Substitutions in a Minibinder for a DCC1-like Protein

The target is the sister chromatid cohesion protein DCC1-like from Neognathae, and the chain used here may be only one domain of it. The binder is a 91-residue minibinder.

Target sequence: DMIEHILLSYGRKYTDDAGDIYFEMREDKICRAIAQMLLQNAVKFNLSEFQEVWQQSVPEGMTTRLDQLKGLALVDKSSRPETIFLLKVEDLPEDNQERFNSLFSIREKWTEVDITPYIEDLCAEKQTVGALLTKYARSSMQNGVKVYNSRRPIS

Starting binder sequence: SLKSDKKLENKLIRIFGLDKKQAKEIIEKKEKQDKRRKQNAVILFGLVYRLYKQVKGKNVTGSLELSKDGILKATLETDKEKSTVKIKLPR

Nothing here has been measured in a laboratory: the structures are computed, and each effect is called from the score that a structure prediction model gives the interface.

The first candidate carries N40Y + I43F + K86Y. In the starting design, which serves as the first template, N40 and I43 lie on the binder's third helix. N40 rests against the target's loop residues P59 and E60, and its side chain hydrogen-bonds to the backbone of E60. I43 sits against V58 and P59 of the same loop. K86, on the binder's third strand, lies against the target's Y22 and pairs backbone to backbone with F23. With all three changed, the modelled interaction gets much weaker, and the template stays as it is. Y40 now touches P59 and M62 but has lost the hydrogen bond to E60, F43 reaches further, to I30 and I34, and Y86 keeps only marginal contact with the target strand. A likely factor is the loss of polar pairing, which the added aromatic surface does not repay, though the three changes cannot be separated.

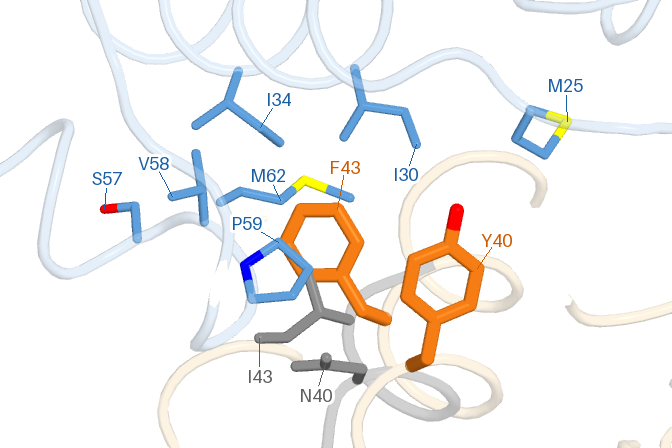
Close-up of N40Y and I43F, with the old side chains in gray, the new ones in orange and the target's M25, I30, I34, S57, V58, P59 and M62 in blue. Here and below, any dashes link polar atoms that lie close in one sampled model; only those that persist from model to model count as bonds in the text.

The next candidate combines L44W + L51V + P90A. On the template, L44 of the third helix touches the target's I30 and P59. L51, further along that helix, fills a space between I6, Y10 and M37, and P90, near the binder's C-terminus, touches M62. The candidate is predicted to bind worse than the template, which is kept. W44 spreads over M25, I30 and M62 but leaves P59, the shorter V51 reaches I6 and L7 but no longer Y10 or M37, and A90 has no lasting contact. Lost apolar contact at 51 and 90 may contribute, but no single substitution can be blamed.

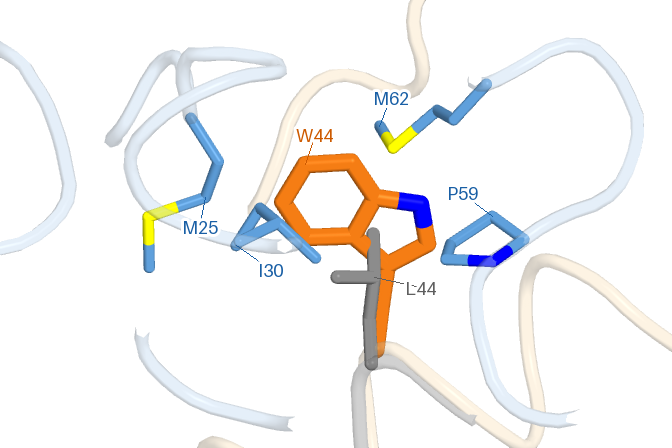
Close-up of L44W with the target's M25, I30, P59 and M62.

I43L + Y52H + V85D come together in the following candidate. I43 covers V58 and P59 of the target, and Y52, lower on the same helix, lies on I3 of the target's first helix. V85, on the binder's third strand, is buried among the target's I3, L7 and F23. This combination is predicted to diminish binding severely, so the template does not change. The model cannot place the altered complex reliably, which leaves no new contacts to read. The acidic side chain of D85 in an apolar pocket is a plausible cause, but the set does not isolate it.

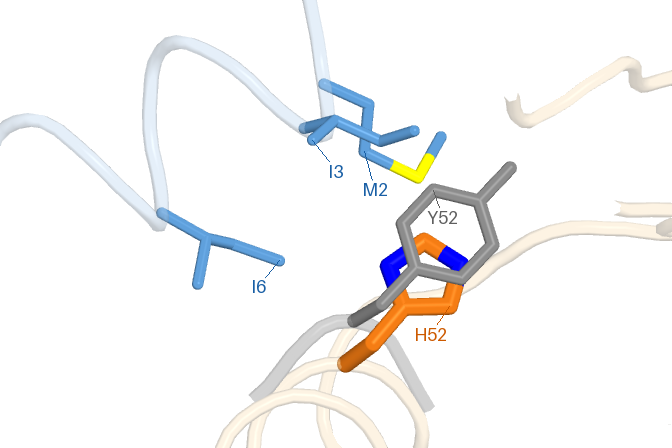
Close-up of Y52H with the target's M2, I3 and I6.

Q39K + I43S + K86Y follow. Q39, on the third helix, only grazes the target's E60, while I43 and K86 make the template contacts already described, with V58 and P59 and with Y22 and F23. The candidate is predicted to weaken binding, and the template stands. K39 makes no steady contact, and S43 keeps P59 but gives up V58. Y86 this time holds both Y22 and the backbone pairing with F23. On the binder's first helix, K11 loses its hydrogen bond to the backbone of Q56, I15 loses L38, and F16 loses I34. Replacing an apolar isoleucine with a small polar serine fits the result, although the other two substitutions may share in it.

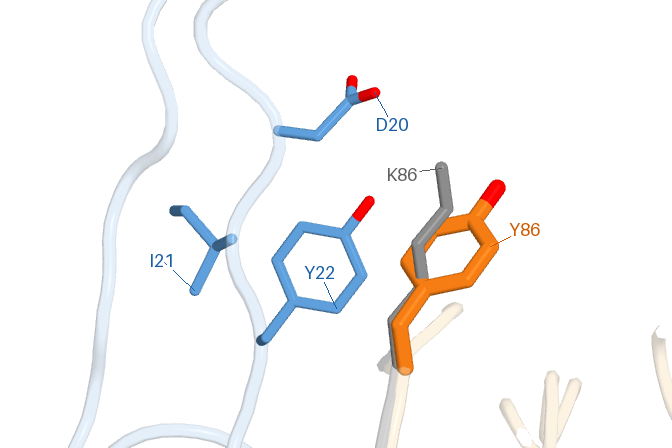
Close-up of K86Y with the target's D20, I21 and Y22.

A single substitution comes next, K88L. K88 is on the binder's third strand, where its backbone pairs with that of the target's F23. The modelled interaction is essentially unchanged, and the template is retained. L88 keeps the backbone pairing and adds contact with Y22. The first helix shows the same three losses as in the previous candidate, here without a predicted cost, so those losses alone are a poor explanation for a weaker design. The strand pairing probably tolerates the swap because it does not depend on the side chain.

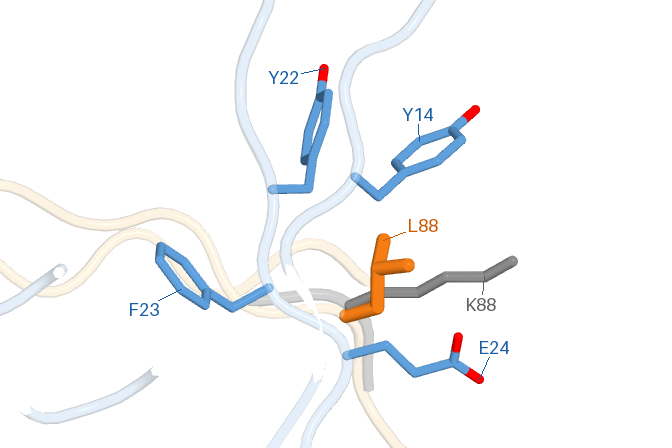
Close-up of K88L with the target's Y14, Y22, F23 and E24.

The next candidate has I15R + Q39E + K86G. In the template I15 touches the target's L38 from the first helix, Q39 grazes E60, and K86 combines side-chain contact with Y22 and backbone pairing with F23. Predicted binding comes out about level, so the template remains. R15 finds no steady partner, and E39 places a negative charge near the target's own negative E60. G86 has no side chain to offer Y22, yet its backbone pairs with both I21 and F23. That retained pairing may be why the lost side chains cost so little, at least in this combination.

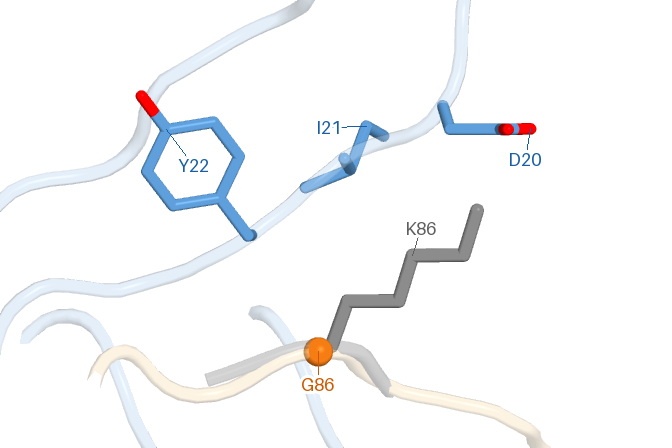
Close-up of K86G with the target's D20, I21 and Y22.

N40D + V48A + L51V all fall on the third helix. N40 hydrogen-bonds through its side chain to the backbone of the target's E60, V48 touches I3, and L51 lies among I6, Y10 and M37. The candidate is predicted to bind far worse, and the template is unchanged. No trustworthy arrangement of the complex emerges, so the new contacts are unknown. Two apolar side chains have been shortened and a negative charge placed where N40 had faced E60. Each change could plausibly hurt, but their shares cannot be told apart.

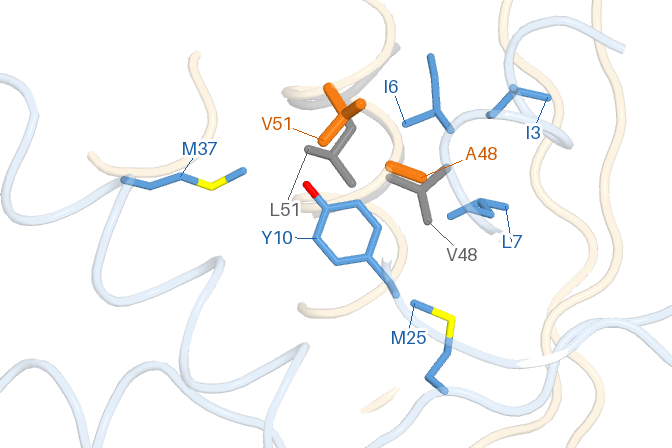
Close-up of V48A and L51V with the target's I3, I6, L7, Y10, M25 and M37.

L44F tests position 44 alone. The template's L44 sits on the target's I30 and P59. Here the substitution is predicted to weaken binding, and the leucine stays. F44 actually touches more of the target, keeping I30 and P59 and adding M25 and M62. Meanwhile the binder's I43 loses V58 and P90 loses M62. The larger ring may crowd its neighbours, so more contact at one residue need not mean a better interface.

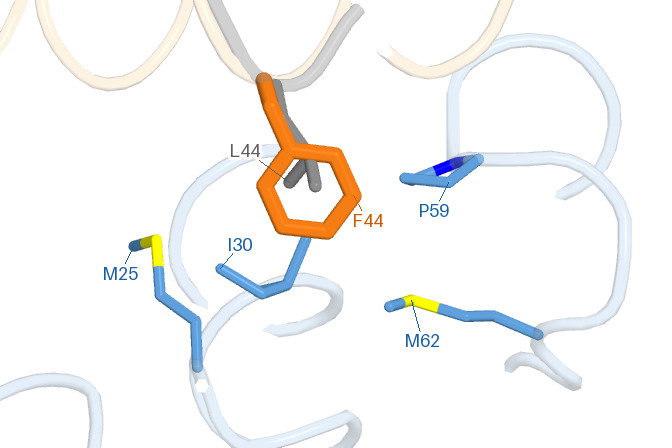
Close-up of L44F with the target's M25, I30, P59 and M62.

In R50N + K80D + K88L, R50 of the third helix lies on the target's M37 and hydrogen-bonds to Q40, K80 is in a loop without steady target contact, and K88 pairs through its backbone with F23. The model sees no real difference from the template, which carries on. N50 keeps M37 but loses the bond to Q40, D80 remains without a partner, and L88 again adds Y22 to the intact strand pairing. The hydrogen bond from R50 therefore seems dispensable in this setting, though a gain elsewhere could be masking a small cost.

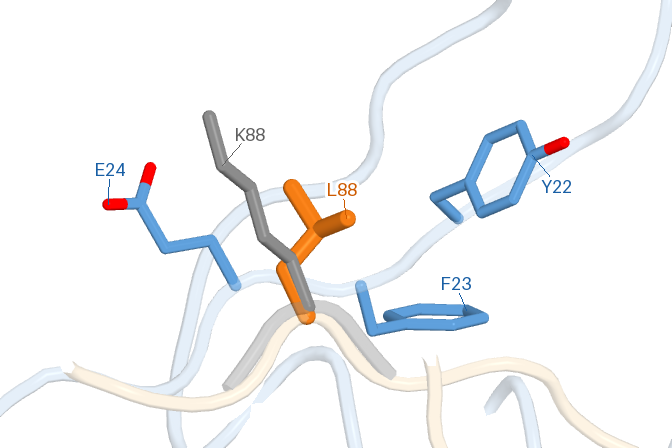
Close-up of K88L with the target's Y22, F23 and E24.

I15V + I27V + D79K is the next combination. I15 touches the target's L38, whereas I27, on the binder's second helix, and D79, in a loop, have no steady contact with the target. This candidate is predicted to bind better, and it becomes the new template, so all three substitutions are carried forward. V15 still touches L38, and positions 27 and 79 remain away from the target. The contacts do not explain the gain, and none of the three can be credited with it.

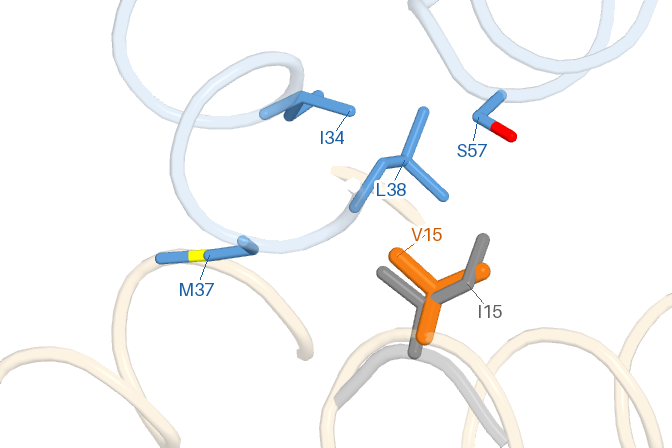
Close-up of I15V with the target's I34, M37, L38 and S57.

On this new template, the next candidate carries R36E + L44A + K88L. R36, near the start of the third helix, lies against the target's E60 and its side chain hydrogen-bonds to that residue's backbone. L44 holds I30 and P59, and K88 pairs with F23 through the backbone. The modelled interaction becomes far weaker, and the template is kept. E36 still touches E60 but without the hydrogen bond, and A44 reaches nothing steadily. L88 touches Y14 and keeps its backbone pairing, now with both F23 and M25. Two like charges meeting at E60 and the apolar contact missing at 44 are both reasonable suspects, and the candidate does not separate them.

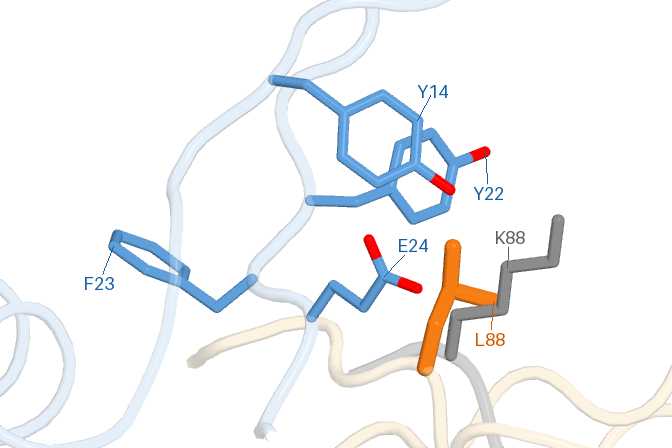
Close-up of K88L with the target's Y14, Y22, F23 and E24.

L47E changes one residue in the middle of the third helix, where L47 lies against the target's I30 and M37. The substitution is predicted to diminish binding drastically, so L47 stays in the template. The model no longer gives a dependable pose for the complex. Since this is the only change, the effect belongs to it, and the likely reason is that a charged side chain is poorly suited to apolar surroundings.

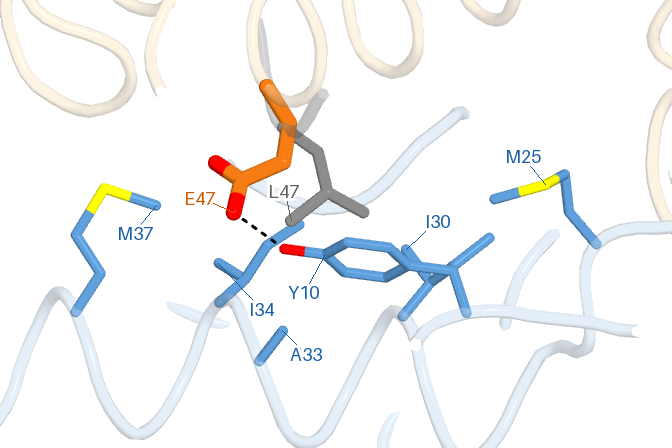
Close-up of L47E with the target's Y10, M25, I30, A33, I34 and M37.

E31Q lies in a binder loop where E31 has no steady contact with the target. Predicted binding holds level, and the template is not replaced. Q31 also stays clear of the target, so removing the negative charge there alters nothing that the interface appears to use.

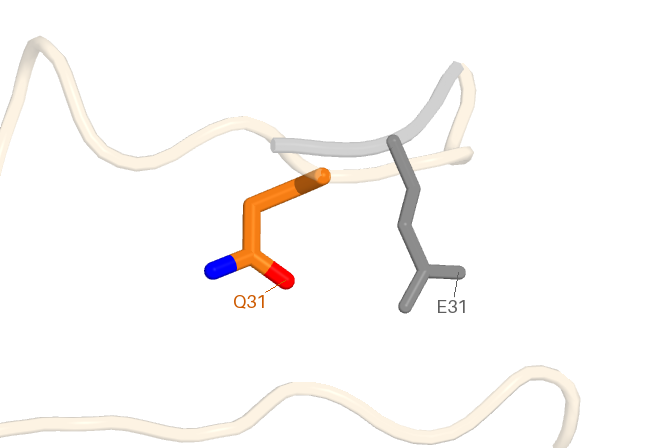
Close-up of E31Q, with no target residue close enough to be drawn.

K3L is another single substitution, close to the binder's N-terminus, where K3 makes no steady contact with the target. It is predicted to strengthen binding, and the template now gains L3 alongside V15, V27 and K79. L3 itself only skims the target's Q56. Around it, the backbone of S1 hydrogen-bonds to E60, L2 comes to rest on E60, and K11 touches Q56 while giving up its hydrogen bond to that residue's backbone. Trading a charged side chain for an apolar one may help this end of the binder settle near the target.

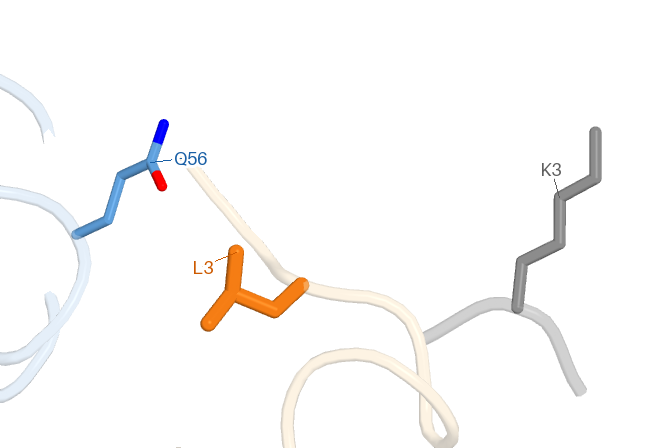
Close-up of K3L with the target's Q56, the old binder laid onto the new pose.

Y52P puts a proline within the third helix, where Y52 touches the target's I3. The candidate is predicted to bind worse, and the tyrosine is kept. P52 touches I6 instead, while V48 loses I3, V55 loses I6 and I87 loses L7. Q54 gains a hydrogen bond to Q40. Proline commonly disturbs helices, which would fit the contacts lost at neighbouring positions.

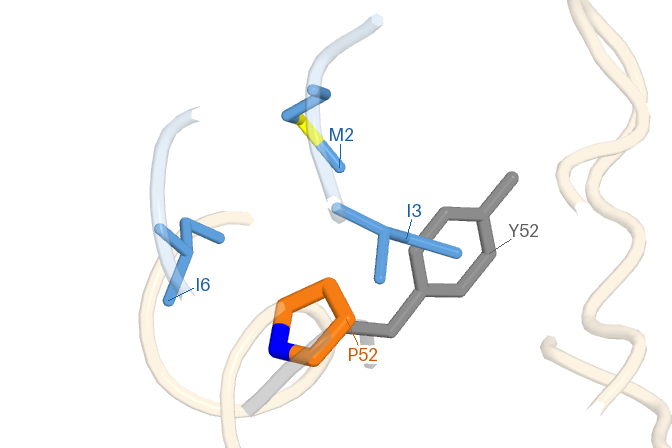
Close-up of Y52P with the target's M2, I3 and I6.

T84H is on the binder's third strand, where T84 makes only passing contact with the target's I3. The modelled interaction neither gains nor loses noticeably, and the template stays. H84 meets I3 just as lightly, though L2 near the N-terminus loses E60. A side chain with so little contact probably has little influence.

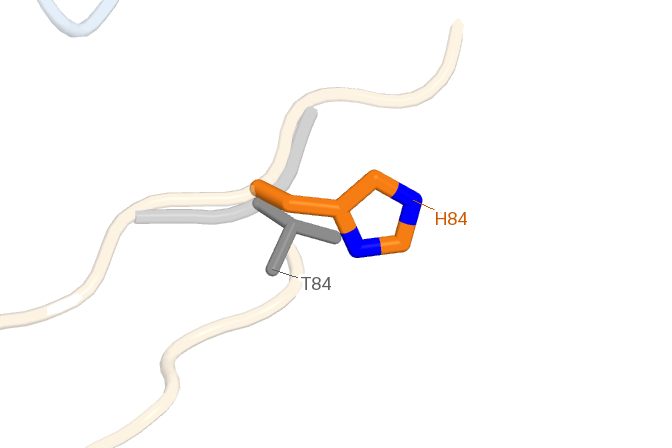
Close-up of T84H, with no target residue close enough to be drawn.

K11M + L47F + Y52W form one more candidate. K11, on the first helix, touches the target's Q56 and S57 and hydrogen-bonds to S57, L47 covers I30 and M37, and Y52 covers I3. Predicted binding is much the same as the template's, so the substitutions are not adopted. M11 keeps only S57, while F47 spreads across Y10, I30, A33, I34 and M37, and W52 stays on I3. Elsewhere L44 loses I30, and K88 forms a salt bridge with E24. Both aromatic replacements preserve apolar contact, which may offset the polar contact lost at 11.

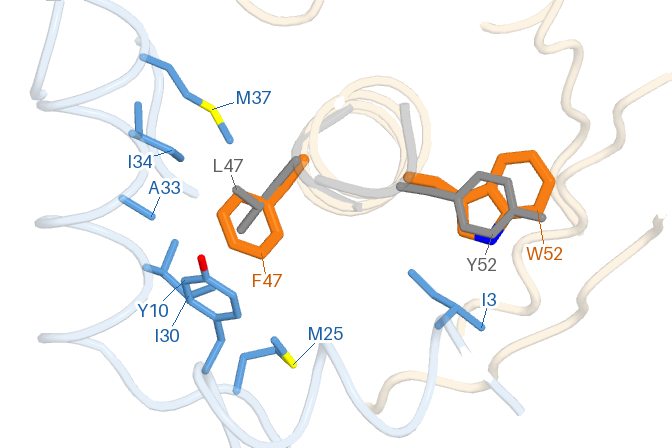
Close-up of L47F and Y52W with the target's I3, Y10, M25, I30, A33, I34 and M37.

The best design overall is therefore the template carrying K3L + I15V + I27V + D79K, predicted to bind far better than the starting design.

Final binder sequence: SLLSDKKLENKLIRVFGLDKKQAKEIVEKKEKQDKRRKQNAVILFGLVYRLYKQVKGKNVTGSLELSKDGILKATLETKKEKSTVKIKLPR

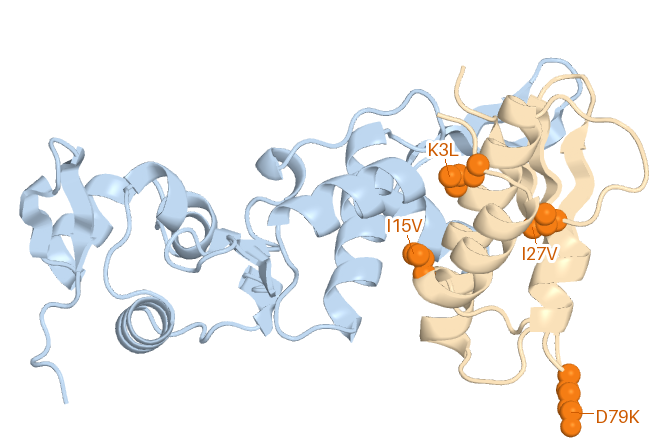
The whole final complex, with the target in pale blue, the binder in pale orange and the side chains that differ from the start as orange spheres.

What the predictions favor for this target is a third helix with an apolar face and a polar edge. Position 47 is the clearest case: it needs an apolar side chain against the target's I30 and M37, phenylalanine appears tolerable in combination, and glutamate is to be avoided. Position 44 favors leucine, since phenylalanine alone weakens the modelled interaction, and the candidates with tryptophan or alanine there also do worse. At 52, tyrosine is favored over proline, and tryptophan passes in company. Isoleucine at 43, valine at 48 and leucine at 51 look worth keeping, as does N40 with its hydrogen bond to the backbone of E60, but every change at these four positions came with others, so the evidence is indirect. The same doubt covers R36 beside E60, and V85, where an apolar side chain suits the surrounding I3, L7 and F23 better on chemical grounds than aspartate. Along the third strand, the backbone pairing with F23 seems to matter more than the side chain at 88, where leucine alone changes little. Near the N-terminus, leucine at 3 is favored over lysine. Positions 31 and 84 appear free to vary, at least for the single substitutions tried, while the gain that came with V15, V27 and K79 is best kept as a set until each is tested alone.